Engineer: The target is the cell division protein BolA from Gammaproteobacteria: MQANELQQVLESKLTDCQVIVNGDDGRHFEVIAIGEVFATLSPVKKQQHVYSGLNELISSGAVHAVQIRTYTPEQWKDAEKLRVG

The starting binder is a nanobody: QVQLQESGGGLVQAGGSLRLSCTTSGRTSSINQLSWFRQAPGEEREFVGAILVIDGIIYYADSVKGRFTISRDNAKNTFYLQMNSLKTEDTAVYYCAALVTVIFSIYAEGMSYWGQGTQVTVSS

The predicted pose of the binder on its target:
């Protein structure tokens, strides 16, 4: 599965977030979810929120490896600068 | 630090059953996935199956589906592999592995911690 396809699926399922998916090799994906919802969630609940959009894709074998990162919009502005660096 | 200890390996006749155990200790709250891998002589480590801590869903390699069952006993910090209908091609060293850096992977090189391995030998 391609990164842009995964991104579109996640955007449709996680309507409270902006989603960015990196994964040029089609095997290892980084999922970045950006939303105000993460301001009040525990670390485990942040992961669970994003994972709810992934579980069927993992079960079907479409996704073989995935990392989840979550940000509030404010946090993302800072993190975005460091990632370009 | 996460420590993993496998046990339960041994010699078994083809068609037989064996249950492997993996006890976990240390910073176990950081674990996202517990997995079984196996390595036959001259081969790379092969994914067997995993349980994701986030929701308890279990994934199996196609080669073991229907024959192997993964379970977990949180009270004992123990992770199990029940192997039924064993075949000679199941002969391998079986490893327990933990993943703490990412949420899911079937790749051996992505695992964060490994146990020492336990030998399973299936005789015809």
């Amino acid at each position: 599965m391609q990164a842009n396809e995964l991104q579109q699926v996640l955007e449709s399922k996680l309507t409270d977030c902006q989603v960015i998916v990196n994964g040029d090799d089609g095997r290892h994906f980084e999922v970045i979810a950006i939303g105000e919802v993460f301001a009040t969630l525990s670390p485990v609940k942040k992961q669970q929120h994003v994972y709810s959009g992934l579980n069927e894709l993992i079960s079907s074998g479409a996704v073989h490896a995935v990392q989840i990162r979550t940000y509030t919009p404010e946090q993302w502005k800072d993190a975005e600068k460091l990632r370009v660096g | 630090q996460v420590q993993l200890q496998e046990s339960g390996g041994g010699l078994v006749q083809a068609g037989g059953s064996l249950r492997l155990s993996c006890t976990t200790s240390g910073r176990t709250s950081s674990i996202n996935q517990l997995s079984w891998f196996r390595q036959a002589p001259g081969e790379e480590r092969e994914f067997v199956g995993a349980i994701l801590v986030i929701d308890g869903i279990i994934y199996y390699a196609d080669s073991v589906k229907g024959r192997f069952t993964i379970s977990r006993d949180n009270a004992k910090n123990t992770f199990y592999l029940q192997m039924n209908s064993l075949k000679t091609e199941d002969t391998a060293v079986y490893y327990c592995a933990a993943l703490v850096t990412v949420i899911f992977s079937i790749y051996a090189e992505g695992m964060s911690y490994w146990g020492q391995g336990t030998q399973v030998t299936v005789s015809s």

Where do they meet?

Analyst: Every structure and binding outcome here is computed, not measured. Numbering is sequential along each chain, with no antibody scheme.

The binder's CDR2 lies against target helices, with Leu52, Ile54, Asp55 and Tyr59 around target Tyr51. CDR3 runs along target residues His64 to Ile68, mostly a strand, making backbone hydrogen bonds. Its Tyr107 also reaches the target loop carrying Arg27 and His28.

Engineer: Does I54D+Y107D leave binding better or worse than the start?

Analyst: Worse, by prediction. Binder Ile54 rests against target Gln47, Gln48 and Tyr51, and binder Tyr107 against target Arg27, His28, His64 and Ala65. Short, charged aspartates probably cover these surfaces poorly, but the variant has no reliable pose, and neither mutation can be blamed alone.

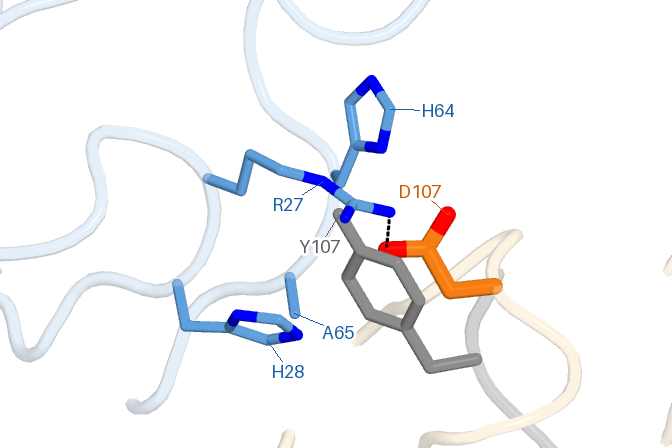
Y107D near target Arg27, His28, His64 and Ala65, with the old side chain gray, the new one orange and target residues blue. These views use one predicted model apiece and draw its polar contacts as dashes; only those that persist from model to model count as bonds in the text.

Engineer: Does S105Q gain or lose affinity?

Analyst: It loses predicted affinity. Binder Ser105 sits against target Ala65, between residues that hydrogen bond to the target backbone. Glutamine may be too long there, though its placement is uncertain.

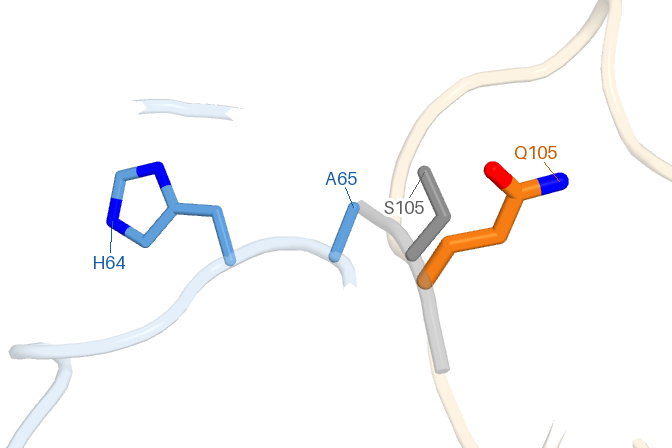
S105Q beside target His64 and Ala65.

Engineer: Rate I54Y+D55F as a change to binding.

Analyst: Most likely harmful, the predictions say. Phenylalanine cannot reproduce the polar side chain of binder Asp55, a residue that hydrogen bonds to target Tyr51, and two adjacent rings may crowd the helix. Without a dependable pose, that remains inference.

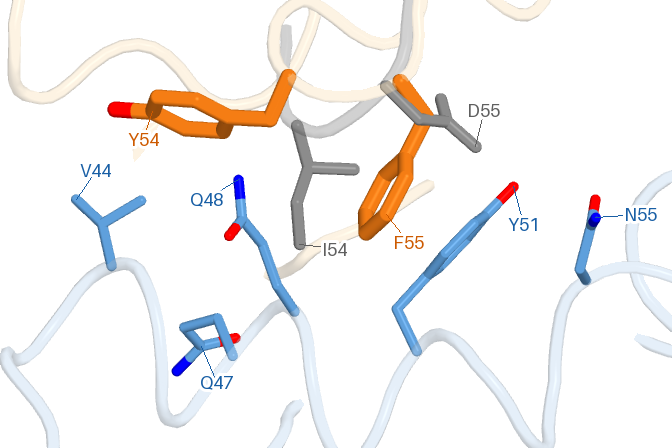
I54Y+D55F near target Gln47, Gln48 and Tyr51.

Engineer: Is binding better or worse with S105L?

Analyst: Worse, as computed, and the complex is poorly defined. Nonpolar leucine fares badly beside target Ala65 just as polar glutamine does, suggesting a problem of fit.

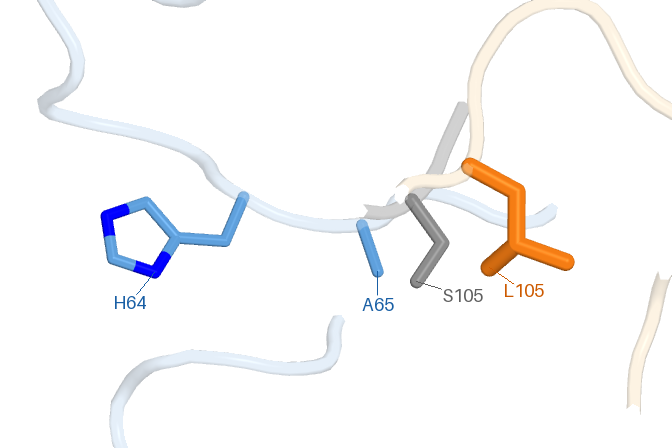
S105L beside target His64 and Ala65.

Engineer: Does I54Q gain affinity or lose it?

Analyst: It is expected to lose affinity. No trustworthy pose emerges, but glutamine's flexible, polar side chain plausibly covers target Gln47, Gln48 and Tyr51 less well than isoleucine. The start remains the running best.

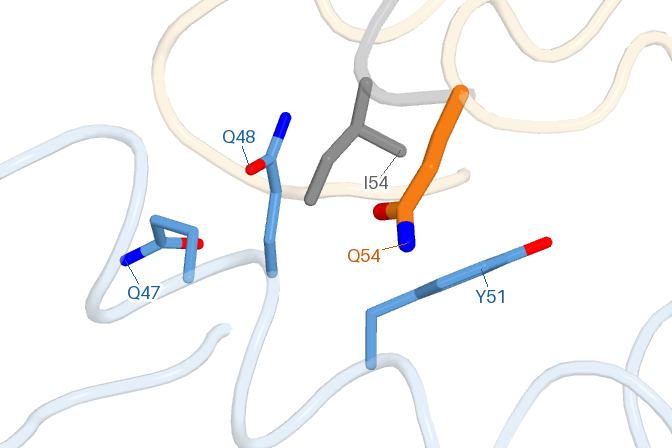
I54Q with target Gln47, Gln48 and Tyr51.

Engineer: How do you rate I103M+G110D?

Analyst: Most likely beneficial to predicted binding, and both mutations carry forward. Binder Met103 keeps the backbone hydrogen bond to target Val66 and the contact with Ile68, while its packing moves from Val66 to Gln47. Binder Asp110 touches and hydrogen bonds to target His28, where glycine has no lasting contact.

Elsewhere, binder Tyr59 gains a hydrogen bond to target Asn55, and binder Asp55 loses its bond to target Tyr51. Methionine's reach and aspartate's new partner could each help; this round cannot separate them.

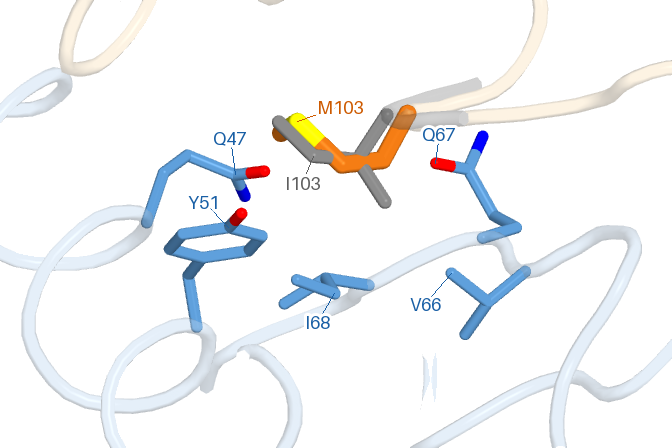
I103M among target Gln47, Tyr51, Val66 and Ile68.

Engineer: Is I54M+F104V better or worse than the new running best?

Analyst: Worse, in the model. Binder Met54 loses target Gln47. Binder Val104 keeps target Ile58 and the backbone bond to Val66, but misses His64, which the larger ring reaches. Binder Tyr59 also loses its hydrogen bonds. Thinner packing at either mutated site could be responsible.

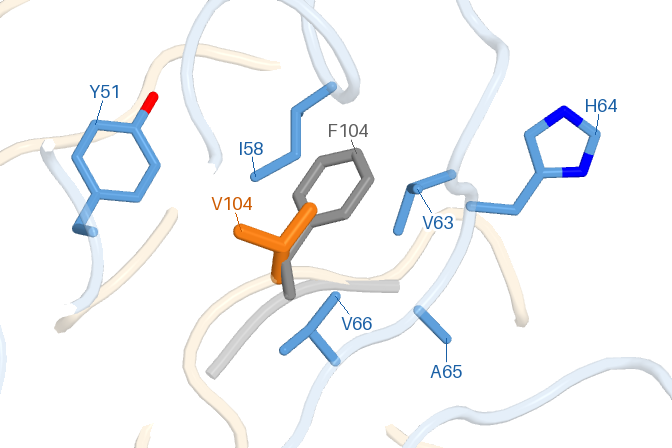
F104V among target Ile58, His64 and Val66.

Engineer: Does D110I gain or lose affinity?

Analyst: It loses a great deal of predicted affinity, and the binder cannot be placed reliably. Isoleucine's side chain cannot hydrogen bond to target His28, which suggests that binder Asp110's polar contact matters.

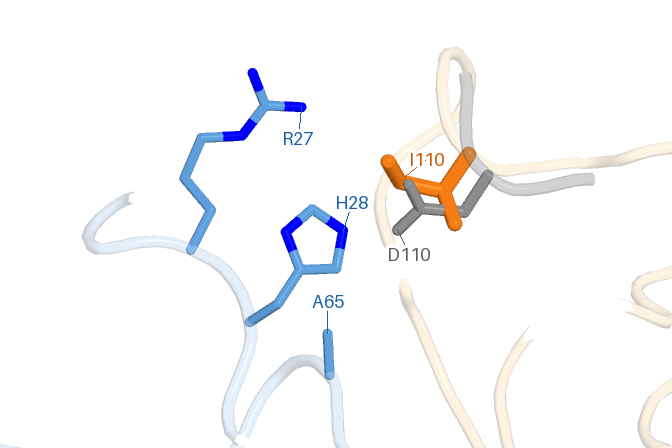
D110I near target Arg27, His28 and Ala65.

Engineer: Rate Y59H+Y107E.

Analyst: Probably harmful to modelled binding. Binder His59 still touches target Ile58 and Ser59 and bonds to Tyr51, exchanging a hydrogen bond to Asn55 for one to Ser59. Binder Glu107 forms a salt bridge with target Arg27 but gives up tyrosine's broad packing and its bond to target His64. One charge pair may not repay that loss, though both mutations could contribute.

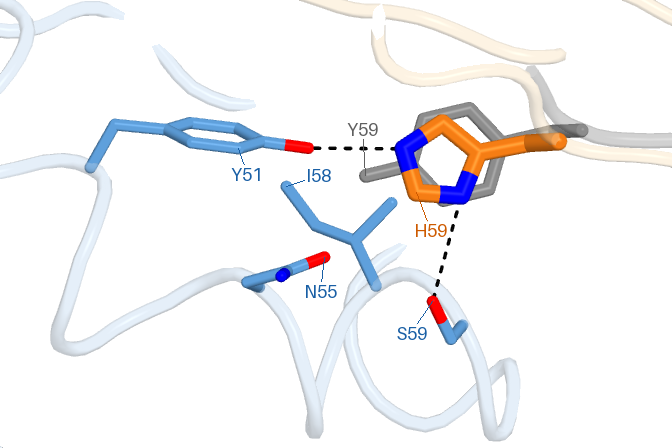
Y59H with target Tyr51, Asn55, Ile58 and Ser59.

Engineer: Does S105G leave binding better or worse?

Analyst: Far worse, by prediction, with no settled pose. Glycine removes the side chain touching target Ala65 and may loosen CDR3's backbone. Being small is evidently not enough here.

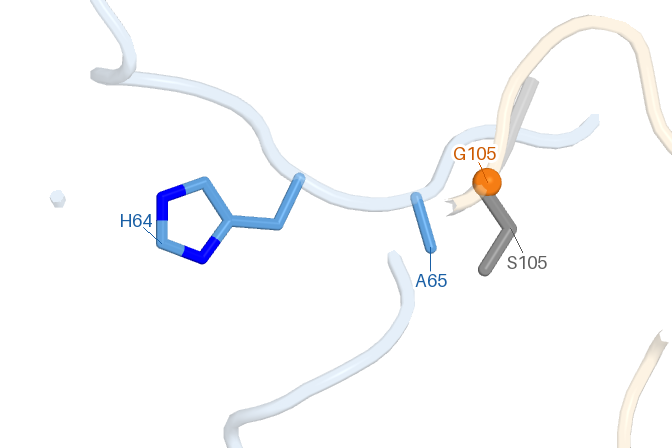
S105G beside target His64 and Ala65.

Engineer: Does the V102K variant gain or lose affinity?

Analyst: It gains computed affinity and becomes the running best. Binder Val102 touches target Gln67, whereas lysine lies against target His28, perhaps thanks to its longer chain. No salt bridge appears. Binder Met103 also regains packing against target Val66, while binder Tyr59 loses its bond to target Asn55.

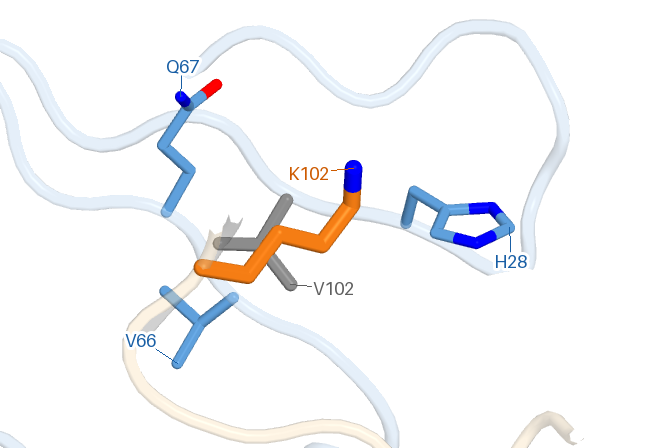
V102K with target His28, Val66 and Gln67.

Engineer: What is your rating of I57F+Y59L?

Analyst: Beneficial, the predictions suggest, and both are kept. Binder Ile57 only grazes target Tyr51 and Ser59, while phenylalanine settles against Ser59. Binder Leu59 makes no steady contact, giving up tyrosine's bond to target Tyr51 and its packing against Ile58 and Ser59. Binder Phe104 adds packing against target Val66. With so much given up, the contacts do not fully explain the gain.

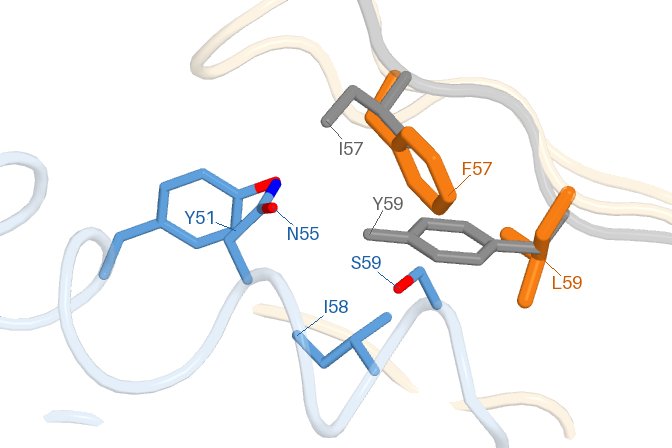
I57F+Y59L near target Tyr51, Ile58 and Ser59.

Engineer: Is I54E better or worse than that running best?

Analyst: Far worse in predicted binding. Glutamate loses isoleucine's hold on the helix and the pose shifts, with binder Leu52 and Asp55 leaving target Tyr51 for Gln47. The cost of burying a charge on this patch is a likely reason.

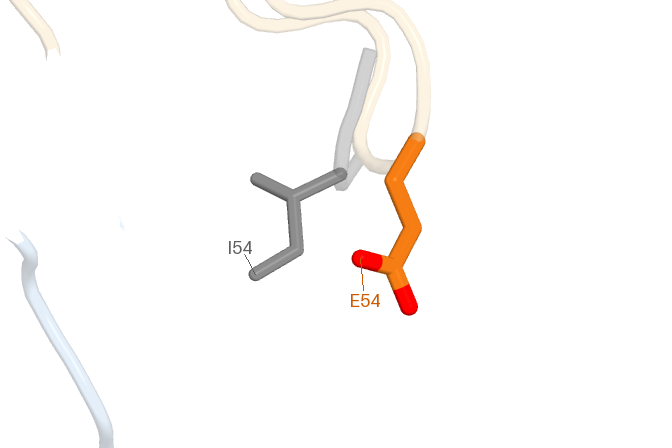
I54E, with the earlier binder laid onto the variant's pose.

Engineer: Does F104I+S105M gain or lose affinity?

Analyst: It is predicted to lose heavily. The binder gives up the ring that touches target Ile58, His64 and Val66, and adds bulk beside target Ala65. Either could disturb the backbone pairing, but there is no credible pose to tell which.

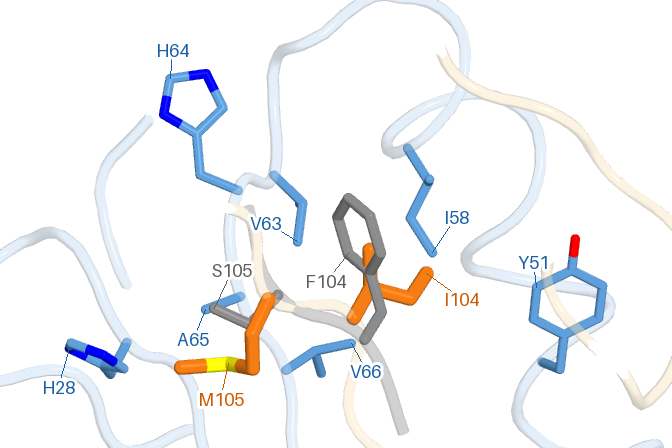
F104I+S105M laid onto the earlier design's pose, near target Ile58, His64, Ala65 and Val66.

Engineer: Rate I54T+F57H.

Analyst: Harmful, most likely, as modelled. Binder Thr54 touches target Gln48 and makes a backbone hydrogen bond to it, but loses Gln47 and Tyr51. Binder His57 hydrogen bonds to target Ser59 in place of phenylalanine's packing. Together, these polar contacts seem a poor trade for nonpolar coverage.

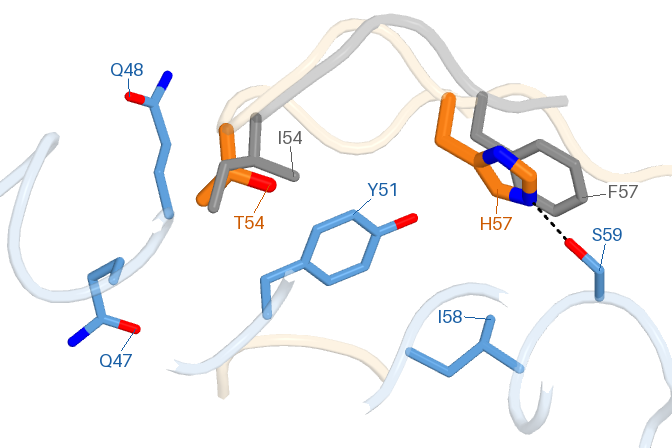
I54T+F57H with target Gln47, Gln48, Tyr51 and Ser59.

Engineer: Is binding better or worse with S105T?

Analyst: Far worse, by computation. Binder Thr105 still touches target Ala65 and adds a hydrogen bond to the backbone of target His64. Yet the pose shifts: binder Leu52 loses target Tyr51, and binder Ile54 loses target Gln47 and Gln48. Even one extra methyl group apparently fits badly enough to move the binder.

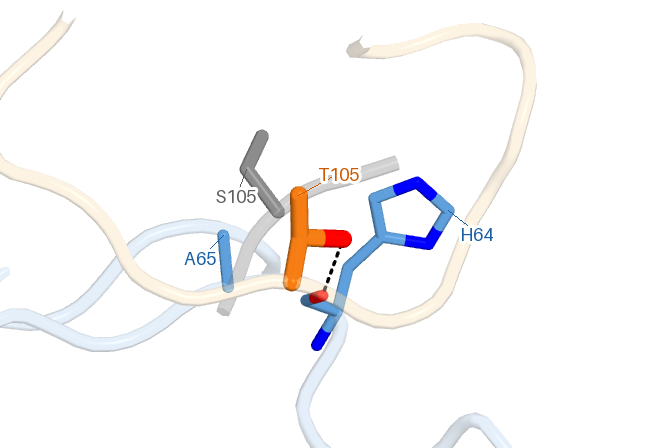
S105T beside target His64 and Ala65.

Engineer: Does F57L+Y107S gain affinity or lose it?

Analyst: It loses predicted affinity. Binder Leu57 keeps target Ser59 and adds Ile58, but binder Ser107 offers only a hydrogen bond to target His28 in place of tyrosine's wide footprint. That histidine also loses its packing with binder Lys102 and its bond to binder Asp110. The missing tyrosine is the likelier cause, though it is not isolated.

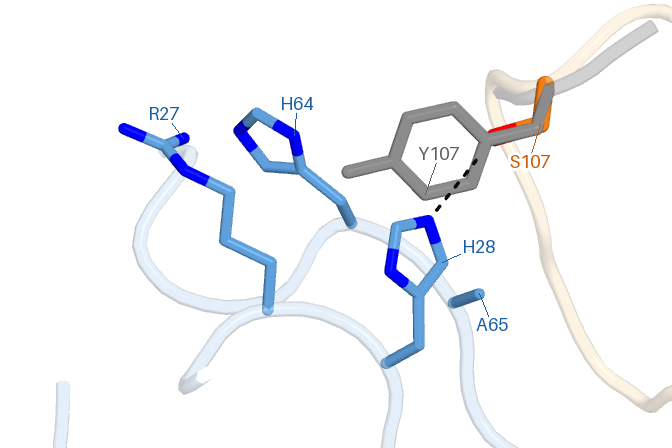
Y107S near target Arg27, His28, His64 and Ala65.

Engineer: How does F104H+Y107N rate?

Analyst: Most likely very harmful to predicted binding, with no convincing pose. Binder Phe104 and Tyr107 both lie against target His64, and smaller, more polar replacements presumably leave that region poorly covered.

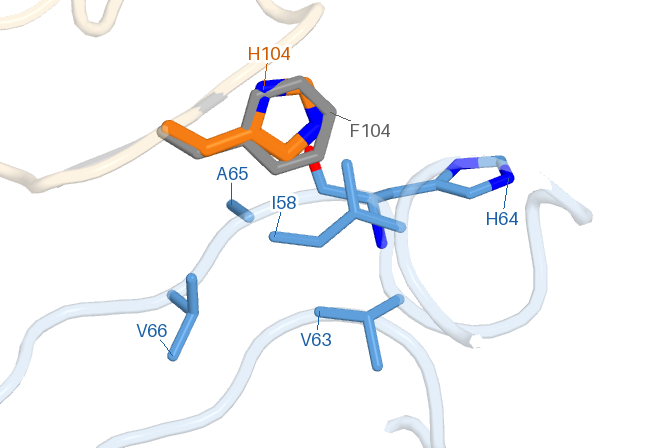
F104H among target Ile58, His64 and Val66.

Engineer: Which design is best overall?

Analyst: The one carrying I57F+Y59L+V102K+I103M+G110D: QVQLQESGGGLVQAGGSLRLSCTTSGRTSSINQLSWFRQAPGEEREFVGAILVIDGFILYADSVKGRFTISRDNAKNTFYLQMNSLKTEDTAVYYCAALVTKMFSIYAEDMSYWGQGTQVTVSS

It is predicted to bind far better than the start, with a confidently modelled interface.

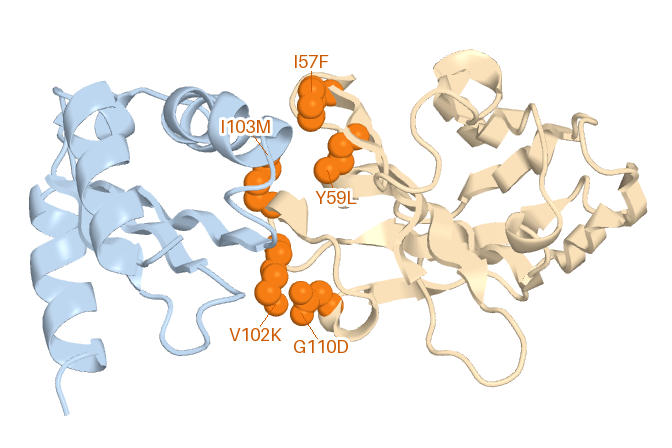
The final complex, with the target pale blue, the binder pale orange and side chains that differ from the start as orange spheres.

Engineer: What does this target want from a binder?

Analyst: The predictions favor a CDR3 whose residues 103, 104 and 106 pair backbone to backbone with target Val66 and His64. Within that stretch they favor serine at 105, ahead of both glycine and the larger residues tried. Binder Phe104 and Tyr107 supply aromatic cover around target His64, and binder Met103 supplies nonpolar packing against target Tyr51, Val66 and Ile68, though the evidence for these three comes from paired mutations. Beside target His28, the preferred binder residues are a long lysine at 102 and a hydrogen-bonding aspartate at 110.

On the helices, the predictions favor nonpolar isoleucine at binder position 54, with Leu52 and Asp55 alongside it against target Tyr51. Binder Phe57, resting on target Ser59, is favored together with binder Leu59.

They disfavor polar or charged residues at binder position 54, resizing 105, isoleucine at 110, and combinations that surrender broad packing for an isolated hydrogen bond or salt bridge.